Engineer: A tryptophan on a strand is the landmark of this site, on a YopX protein domain-containing protein from unclassified Mesotoga.

The target sequence is MPREKFGGRLIYWKTGPHSHTRNVPVVLFYESWDHVIGGHDEMYGREYEIMDVIDNPDKKAESWNPNANVYIKVNRTENLVISVVVDFEHEDFGYVKTAYGDDYYENDD

The starting minibinder is MLTKKEKLEIAVQKIIKFIKDNPNQDESFNIQLRDLINEAFEYATYEQKIEILSLAGRLVRAN

Modelled complex:
């Protein structure tokens, strides 16, 4: 994704820095959202669900990139596991780099 | 009459004042702050957008 120009507006700003988001707010730019839905059509219409995954993840995983965390949450109603990649290269805020969903089915025990 | 730089300065002061005036950072706060930041972004270069986000991040964390 070309990063030379953020010509778009913020879709959201998420306040309430918490340790799981490295004590900074997280933002979603329109260009990042456009990239997400262009590559991951299962994410269409889920921009606010991205916000929920970041705020209330089931799991936080580190990525191979030390500037990034992956926030993971299962949507059992839609049988989907959503992963949101947040980049913290800037000291005072994080930004959504990408997000995607995979089919999720858990075994009944 | 107002230059682009002066419009940016006014928009940034609105952000600063809004954060200081609203210590309860609920969802209404998030929406309004987003809108104020987008107003400032109309007059900002890319580097200035990063500076605005960094400033807002520091200010909300300080509350």
């Amino acid at each position: 994704m070309p990063r030379e120009k953020f010509g778009g507006r913020l879709i959201y700003w998420k306040t309430g820095p918490h340790s799981h988001t490295r004590n900074v707010p997280v933002v979603l730019f329109y260009e990042s959202w456009d990239h997400v839905i262009g590559g991951h059509d299962e994410m269409y219409g889920r921009e606010y669900e991205i916000m929920d995954v970041i705020d209330n993840p089931d799991k936080k995983a580190e990525s191979w990139n030390p500037n990034a965390n992956v926030y993971i949450k299962v949507n059992r109603t839609e049988n989907l596991v959503i992963s949101v990649v947040v980049d913290f290269e800037h000291e005072d805020f994080g930004y959504v780099k990408t997000a995607y969903g995979d089919d999720y089915y858990e075994n009944d025990d | 009459m107002l230059t682009k730089k002066e419009k940016l300065e006014i928009a940034v002061q609105k952000i600063i004042k809004f954060i200081k005036d609203n210590p309860n950072q609920d969802e209404s706060f998030n929406i309004q702050l987003r809108d104020l930041i987008n107003e400032a972004f109309e007059y900002a270069t890319y580097e200035q957008k990063i500076e605005i986000l960094s400033l807002a991040g520091r200010l909300v964390r300080a509350n």

Analyst: That is the target's Trp13, which the binder's second and third helices both touch. Every binding effect here is a prediction drawn from modeled structures, with nothing measured.

Engineer: What about changing the binder's glutamine 25 to arginine? It sits in a loop, against the target's Thr15.

Analyst: The predicted effect is negative, so the start remains the incumbent. Arginine still reaches Thr15, but the binder's Val60 loses the target's Pro25, perhaps through a shift in fit.

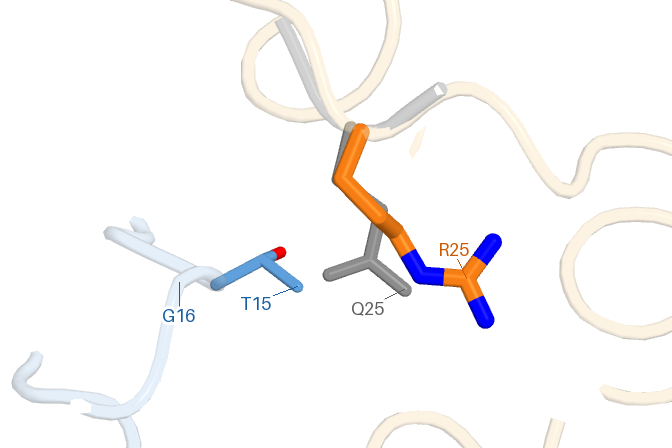
Glutamine 25 to arginine near the target's Thr15, with the old side chain gray, the new one orange and target residues blue. Only one of the repeated predictions is pictured each time, with dashes for its possible hydrogen bonds; the description keeps to bonds found in a majority of the models.

Engineer: And asparagine 30 to aspartate with arginine 34 to alanine, in helix 2? Asn30 touches the target's Trp13 and hydrogen-bonds to Thr15; Arg34 covers Leu10 through Tyr12 and bonds to Ile11's backbone.

Analyst: The pair is predicted to be beneficial and becomes the incumbent. Asp30 keeps those hydrogen bonds and takes over a salt bridge to the target's Lys14 from the binder's Glu27, while Ala34 retains only Tyr12. The charge pairing may help, but neither mutation is isolated.

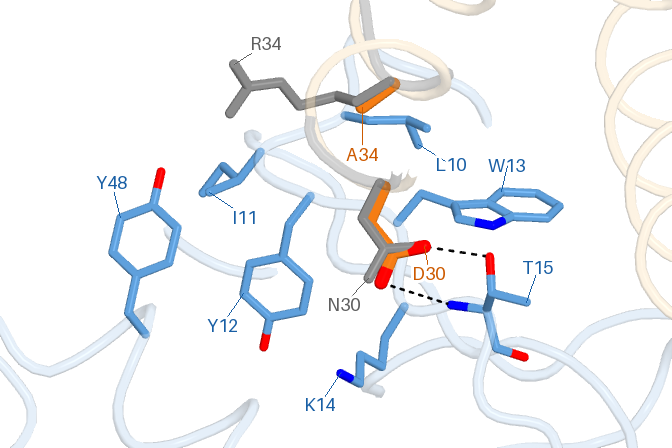
Asparagine 30 to aspartate and arginine 34 to alanine, along the target's Leu10 through Thr15.

Engineer: In helix 3, Ile50 meets the target's Phe6 and His90, and Arg58 forms a salt bridge with Asp92. Suppose we change isoleucine 50 to valine and arginine 58 to phenylalanine.

Analyst: That is predicted to diminish binding sharply, and no reliable complex emerges. Valine is shorter and phenylalanine cannot pair with a carboxylate; either could matter.

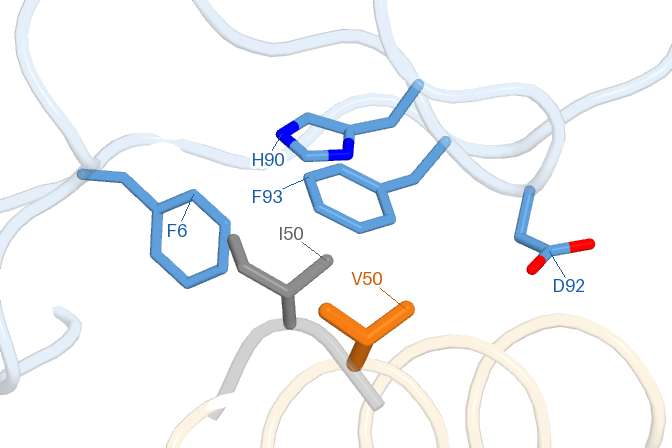
Isoleucine 50 to valine near the target's Phe6, His90 and Phe93.

Engineer: What about arginine 58 to leucine alone, at that Asp92 contact?

Analyst: It is predicted to be very harmful. The binder's placement becomes uncertain, which suggests that the target's Asp92 needs its positive partner.

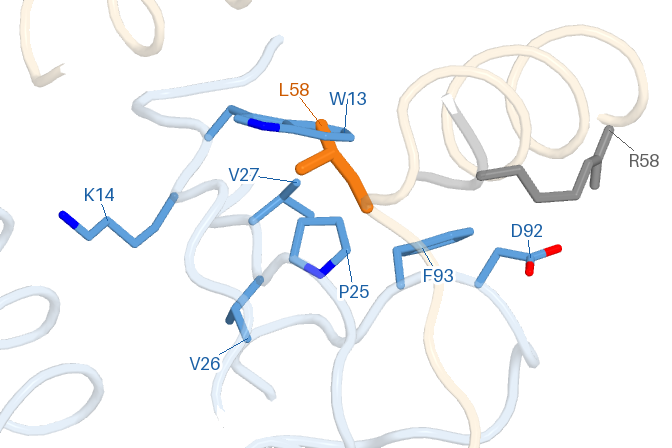
Arginine 58 to leucine, overlaid on the earlier pose near the target's Asp92 and Phe93.

Engineer: How about isoleucine 37 to methionine with isoleucine 50 to threonine? The former rests on the target's Leu10 and Trp13, the latter on Phe6 and His90.

Analyst: Together they are predicted to be neutral, so the incumbent stays. Met37 keeps both partners, while Thr50 only grazes its neighbors. New contacts elsewhere, including the binder's Lys49 bonding to the target's Phe6 backbone, may compensate.

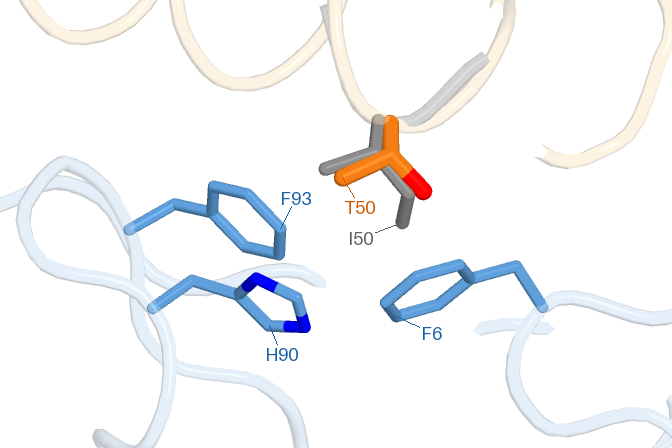
Isoleucine 50 to threonine beside the target's Phe6, His90 and Phe93.

Engineer: Ser54, in helix 3, lies against the target's Asp92. What does serine 54 to tyrosine do?

Analyst: The predicted effect is strongly negative, with no dependable docking. A large ring probably crowds that target loop.

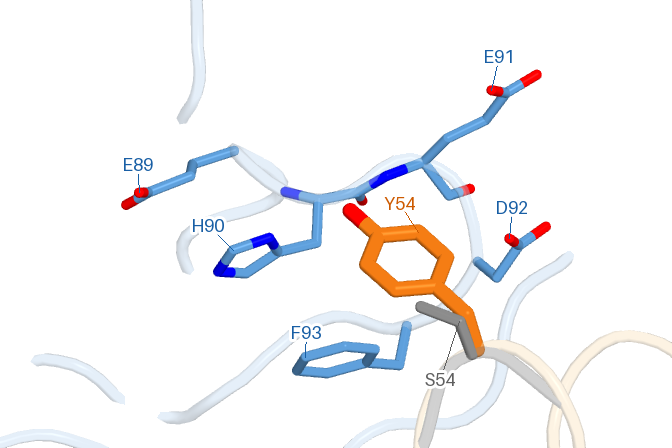
Serine 54 to tyrosine, overlaid on the earlier pose beside the target's Glu89 through Phe93.

Engineer: Consider asparagine 38 to leucine, tyrosine 46 to histidine and leucine 53 to methionine. On the target, Asn38 touches Arg9 and bonds to Leu10's backbone, Tyr46 meets Phe6, and Leu53 nestles among Trp13, Phe29 and Phe93.

Analyst: This mutant is predicted to be highly deleterious and has no convincing pose. Leucine's side chain cannot make that hydrogen bond, but the other mutations may share the blame.

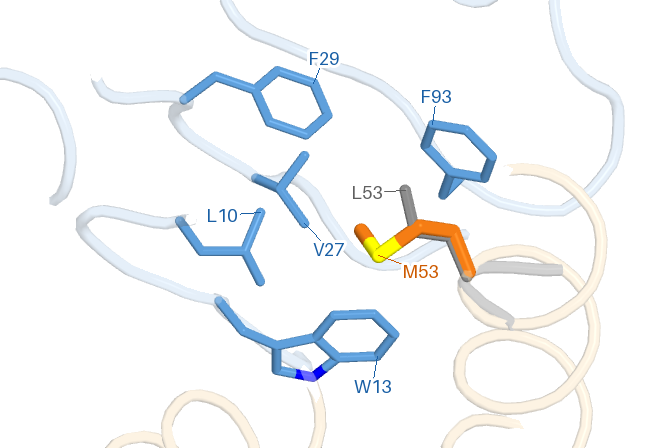
Leucine 53 to methionine, overlaid on the earlier pose among the target's Trp13, Phe29 and Phe93.

Engineer: And alanine 34 to phenylalanine, where the alanine touches only the target's Tyr12?

Analyst: It is predicted to diminish binding greatly. The ring spans Leu10 through Trp13, so the added contacts don't explain the result. Rigid bulk may sit poorly against this strand.

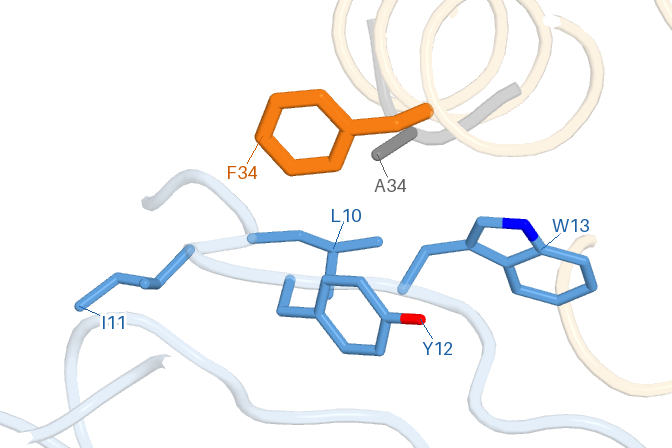
Alanine 34 to phenylalanine against the target's Leu10 through Trp13.

Engineer: The binder's Gln25 now only brushes the target's Thr15. What about glutamine 25 to methionine?

Analyst: This is predicted to boost binding, giving a new incumbent. Methionine settles against Thr15. A flexible, nonpolar chain plausibly suits threonine's methyl group better than glutamine or arginine does.

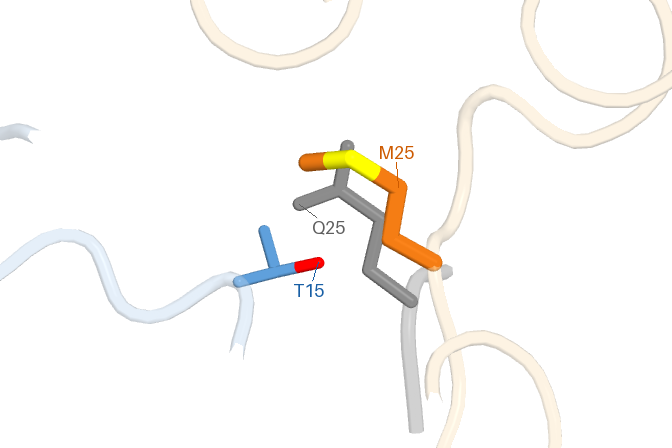
Glutamine 25 to methionine beside the target's Thr15.

Engineer: Take leucine 33 to phenylalanine, alanine 34 to arginine and asparagine 38 to aspartate, all in helix 2. Leu33 leans on the target's Trp13, Ala34 skims Leu10 and Trp13, and Asn38 holds Leu10's backbone.

Analyst: The combination is predicted to be severely harmful, leaving the pose unresolved. Phenylalanine may crowd Trp13, and aspartate lacks asparagine's hydrogen-bond donor, but their effects cannot be separated.

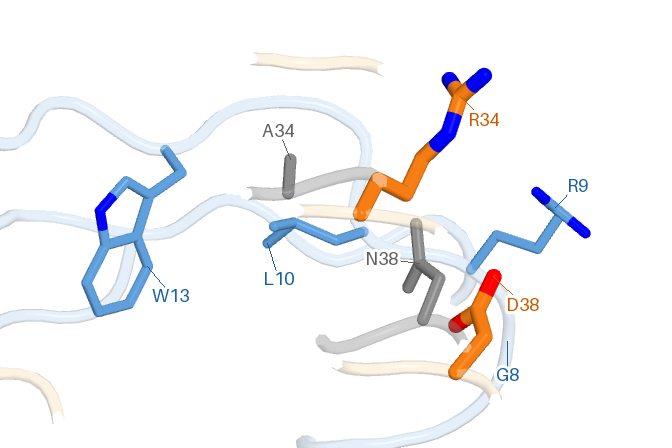
Asparagine 38 to aspartate and alanine 34 to arginine near the target's Arg9, Leu10 and Trp13.

Engineer: What of leucine 53 to lysine, amid the target's Trp13, Phe29 and Phe93?

Analyst: A large negative effect is predicted, and the binder finds no trustworthy placement. Burying a charge in that aromatic pocket is probably costly.

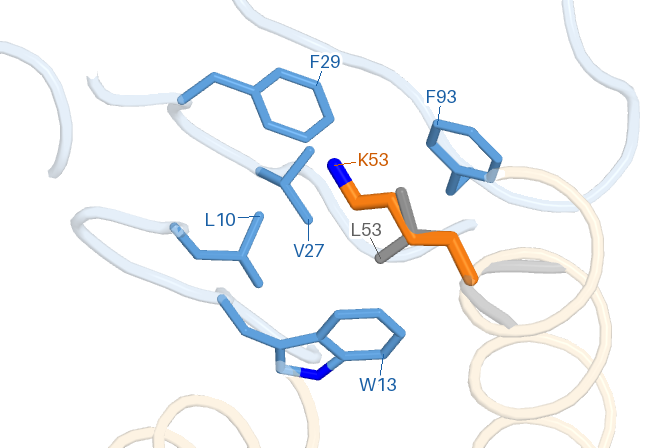
Leucine 53 to lysine, overlaid on the earlier pose among the target's Trp13, Phe29 and Phe93.

Engineer: How do threonine 3 to serine, alanine 34 to lysine and lysine 49 to glutamine fare? Thr3 has no lasting target contact, Ala34 skims Leu10 and Trp13, and Lys49, in helix 3, grazes Phe6 and Gly8.

Analyst: They are predicted to be helpful, and this mutant becomes the incumbent. Lys34 lies along the target's Leu10, Ile11 and Tyr12, Gln49 hydrogen-bonds to Gly8's backbone, and Ser3 stays clear. Either new interaction could account for the gain.

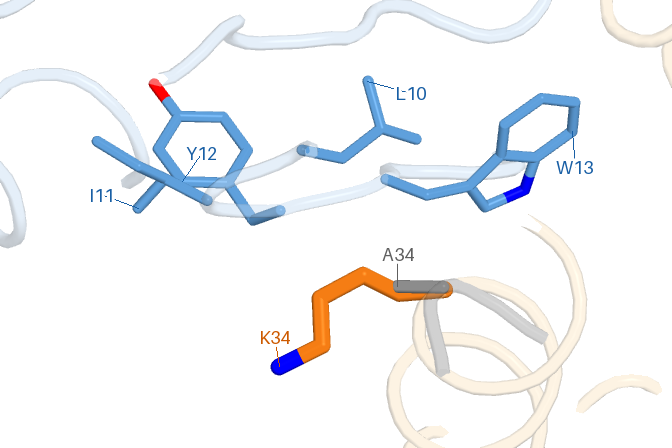
Alanine 34 to lysine along the target's Leu10 through Trp13.

Engineer: Suppose we change aspartate 30 to methionine, lysine 34 to leucine and asparagine 38 to tyrosine. These line the target's Arg9 through Thr15, with Asp30 bonding to Thr15 and Asn38 to Leu10.

Analyst: That is predicted to be strongly deleterious, with no credible complex. Replacing the polar groups at both ends of this stretch may leave the target's backbone without partners.

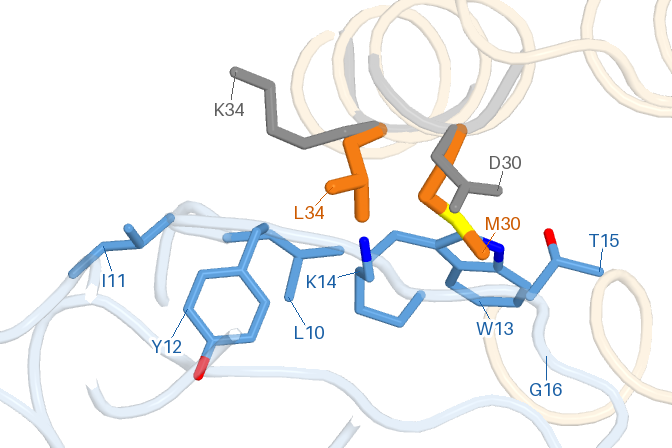
Aspartate 30 to methionine and lysine 34 to leucine, overlaid on the earlier pose along the target's Leu10 through Gly16.

Engineer: And aspartate 30 to glycine with alanine 56 to glycine? Both touch the target's Trp13, and Asp30 also engages Lys14 and Thr15.

Analyst: The predicted effect is heavily negative. Both glycines hardly reach Trp13, position 30's hydrogen bonds vanish, and the binder's Met25 leaves Thr15. Glycine may also loosen both helices.

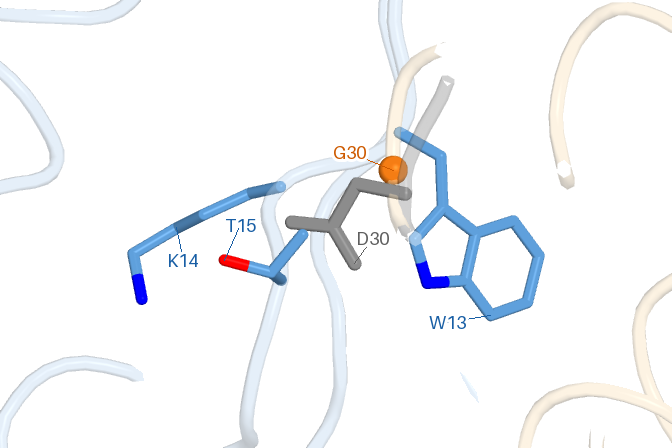
Aspartate 30 to glycine near the target's Trp13, Lys14 and Thr15.

Engineer: What about the binder's phenylalanine 29 to arginine, tyrosine 46 to arginine and serine 54 to histidine? They respectively brush the target's Thr15, touch Glu4 and rest on Asp92.

Analyst: The set is predicted to diminish binding substantially. Arg29 still only brushes Thr15, Arg46 pairs with the target's Glu31, and His54 bonds to Asp92 while touching His90 and Phe93. However, the binder's Ile50 loses His90 and Val60 loses Thr15. Bulk at 54 may displace the helix, though it isn't isolated here.

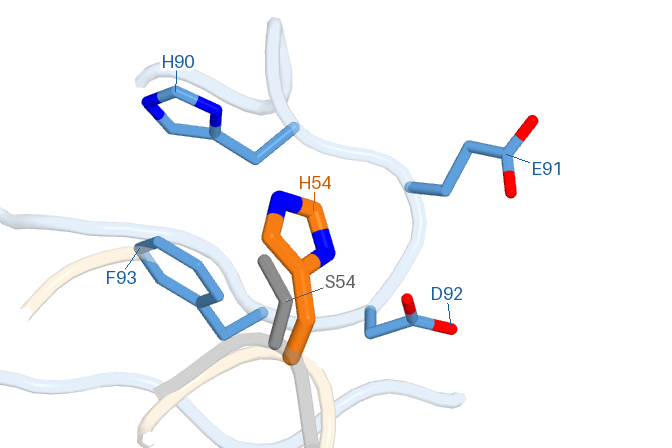
Serine 54 to histidine beside the target's His90 through Phe93.

Engineer: Leu33 leans on the target's Trp13. What does leucine 33 to lysine do?

Analyst: It is predicted to be very harmful. Lysine keeps Trp13 and bonds to Thr15, but the binder's Val60 loses Trp13 and Pro25, and Met25 loses Thr15. The charge probably disturbs the nonpolar packing around the tryptophan.

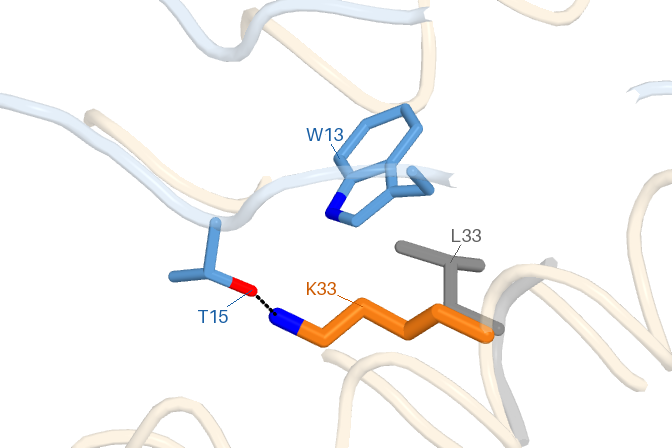
Leucine 33 to lysine near the target's Trp13 and Thr15.

Engineer: And lysine 34 to arginine, where lysine runs along the target's Leu10, Ile11 and Tyr12?

Analyst: The swap is predicted to be harmless but no real gain, so lysine stays. Arginine keeps those contacts and adds a hydrogen bond to Ile11's backbone. Either long, flexible chain seems to fit.

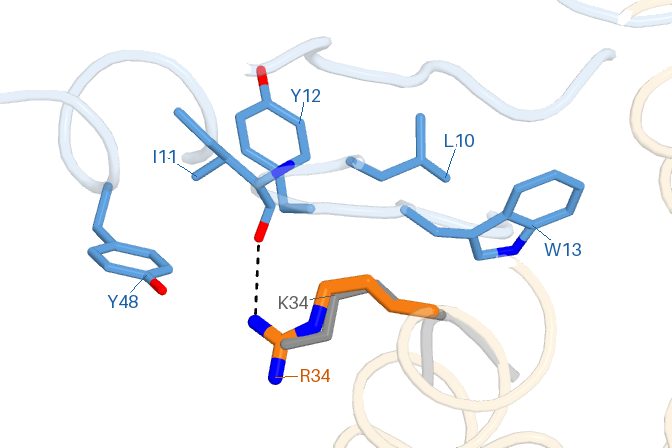
Lysine 34 to arginine along the target's Leu10 through Trp13.

Engineer: Which design is best overall?

Analyst: The incumbent carrying Ser3, Met25, Asp30, Lys34 and Gln49. It is predicted to bind far better than the start, with a confidently modeled interface.

Its sequence is MLSKKEKLEIAVQKIIKFIKDNPNMDESFDIQLKDLINEAFEYATYEQQIEILSLAGRLVRAN

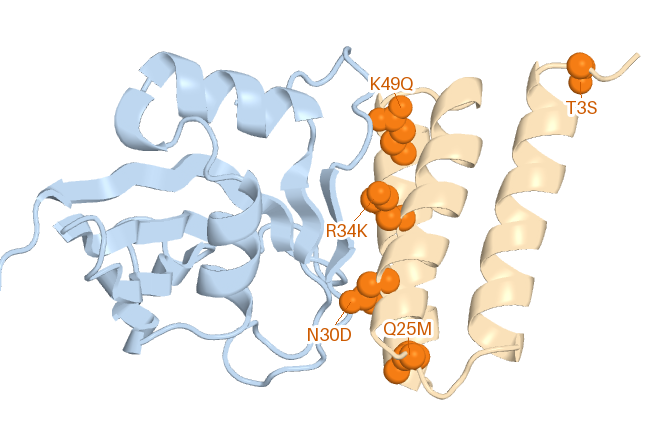
The final complex, with the target pale blue, the binder pale orange and side chains that differ from the start as orange spheres.

Engineer: So what does this target want from a binder?

Analyst: The predictions favor nonpolar cover for the target's Trp13, supplied by the binder's Leu33, Ile37, Leu53, Ala56 and Val60, with Leu53 also meeting the target's Phe29 and Phe93. They favor methionine at 25 against Thr15, lysine or arginine at 34, and, near Asp92, arginine at 58 with a small residue at 54. Asp30, Asn38 and Gln49 supply hydrogen bonds to the target's backbone, though their support comes only from combined mutations.

The predictions disfavor lysine at 33 or 53, arginine at 25, large rings at 34 or 54, and losing the charge at 58. Extra contacts alone do not ensure a predicted gain, especially when they cost packing elsewhere.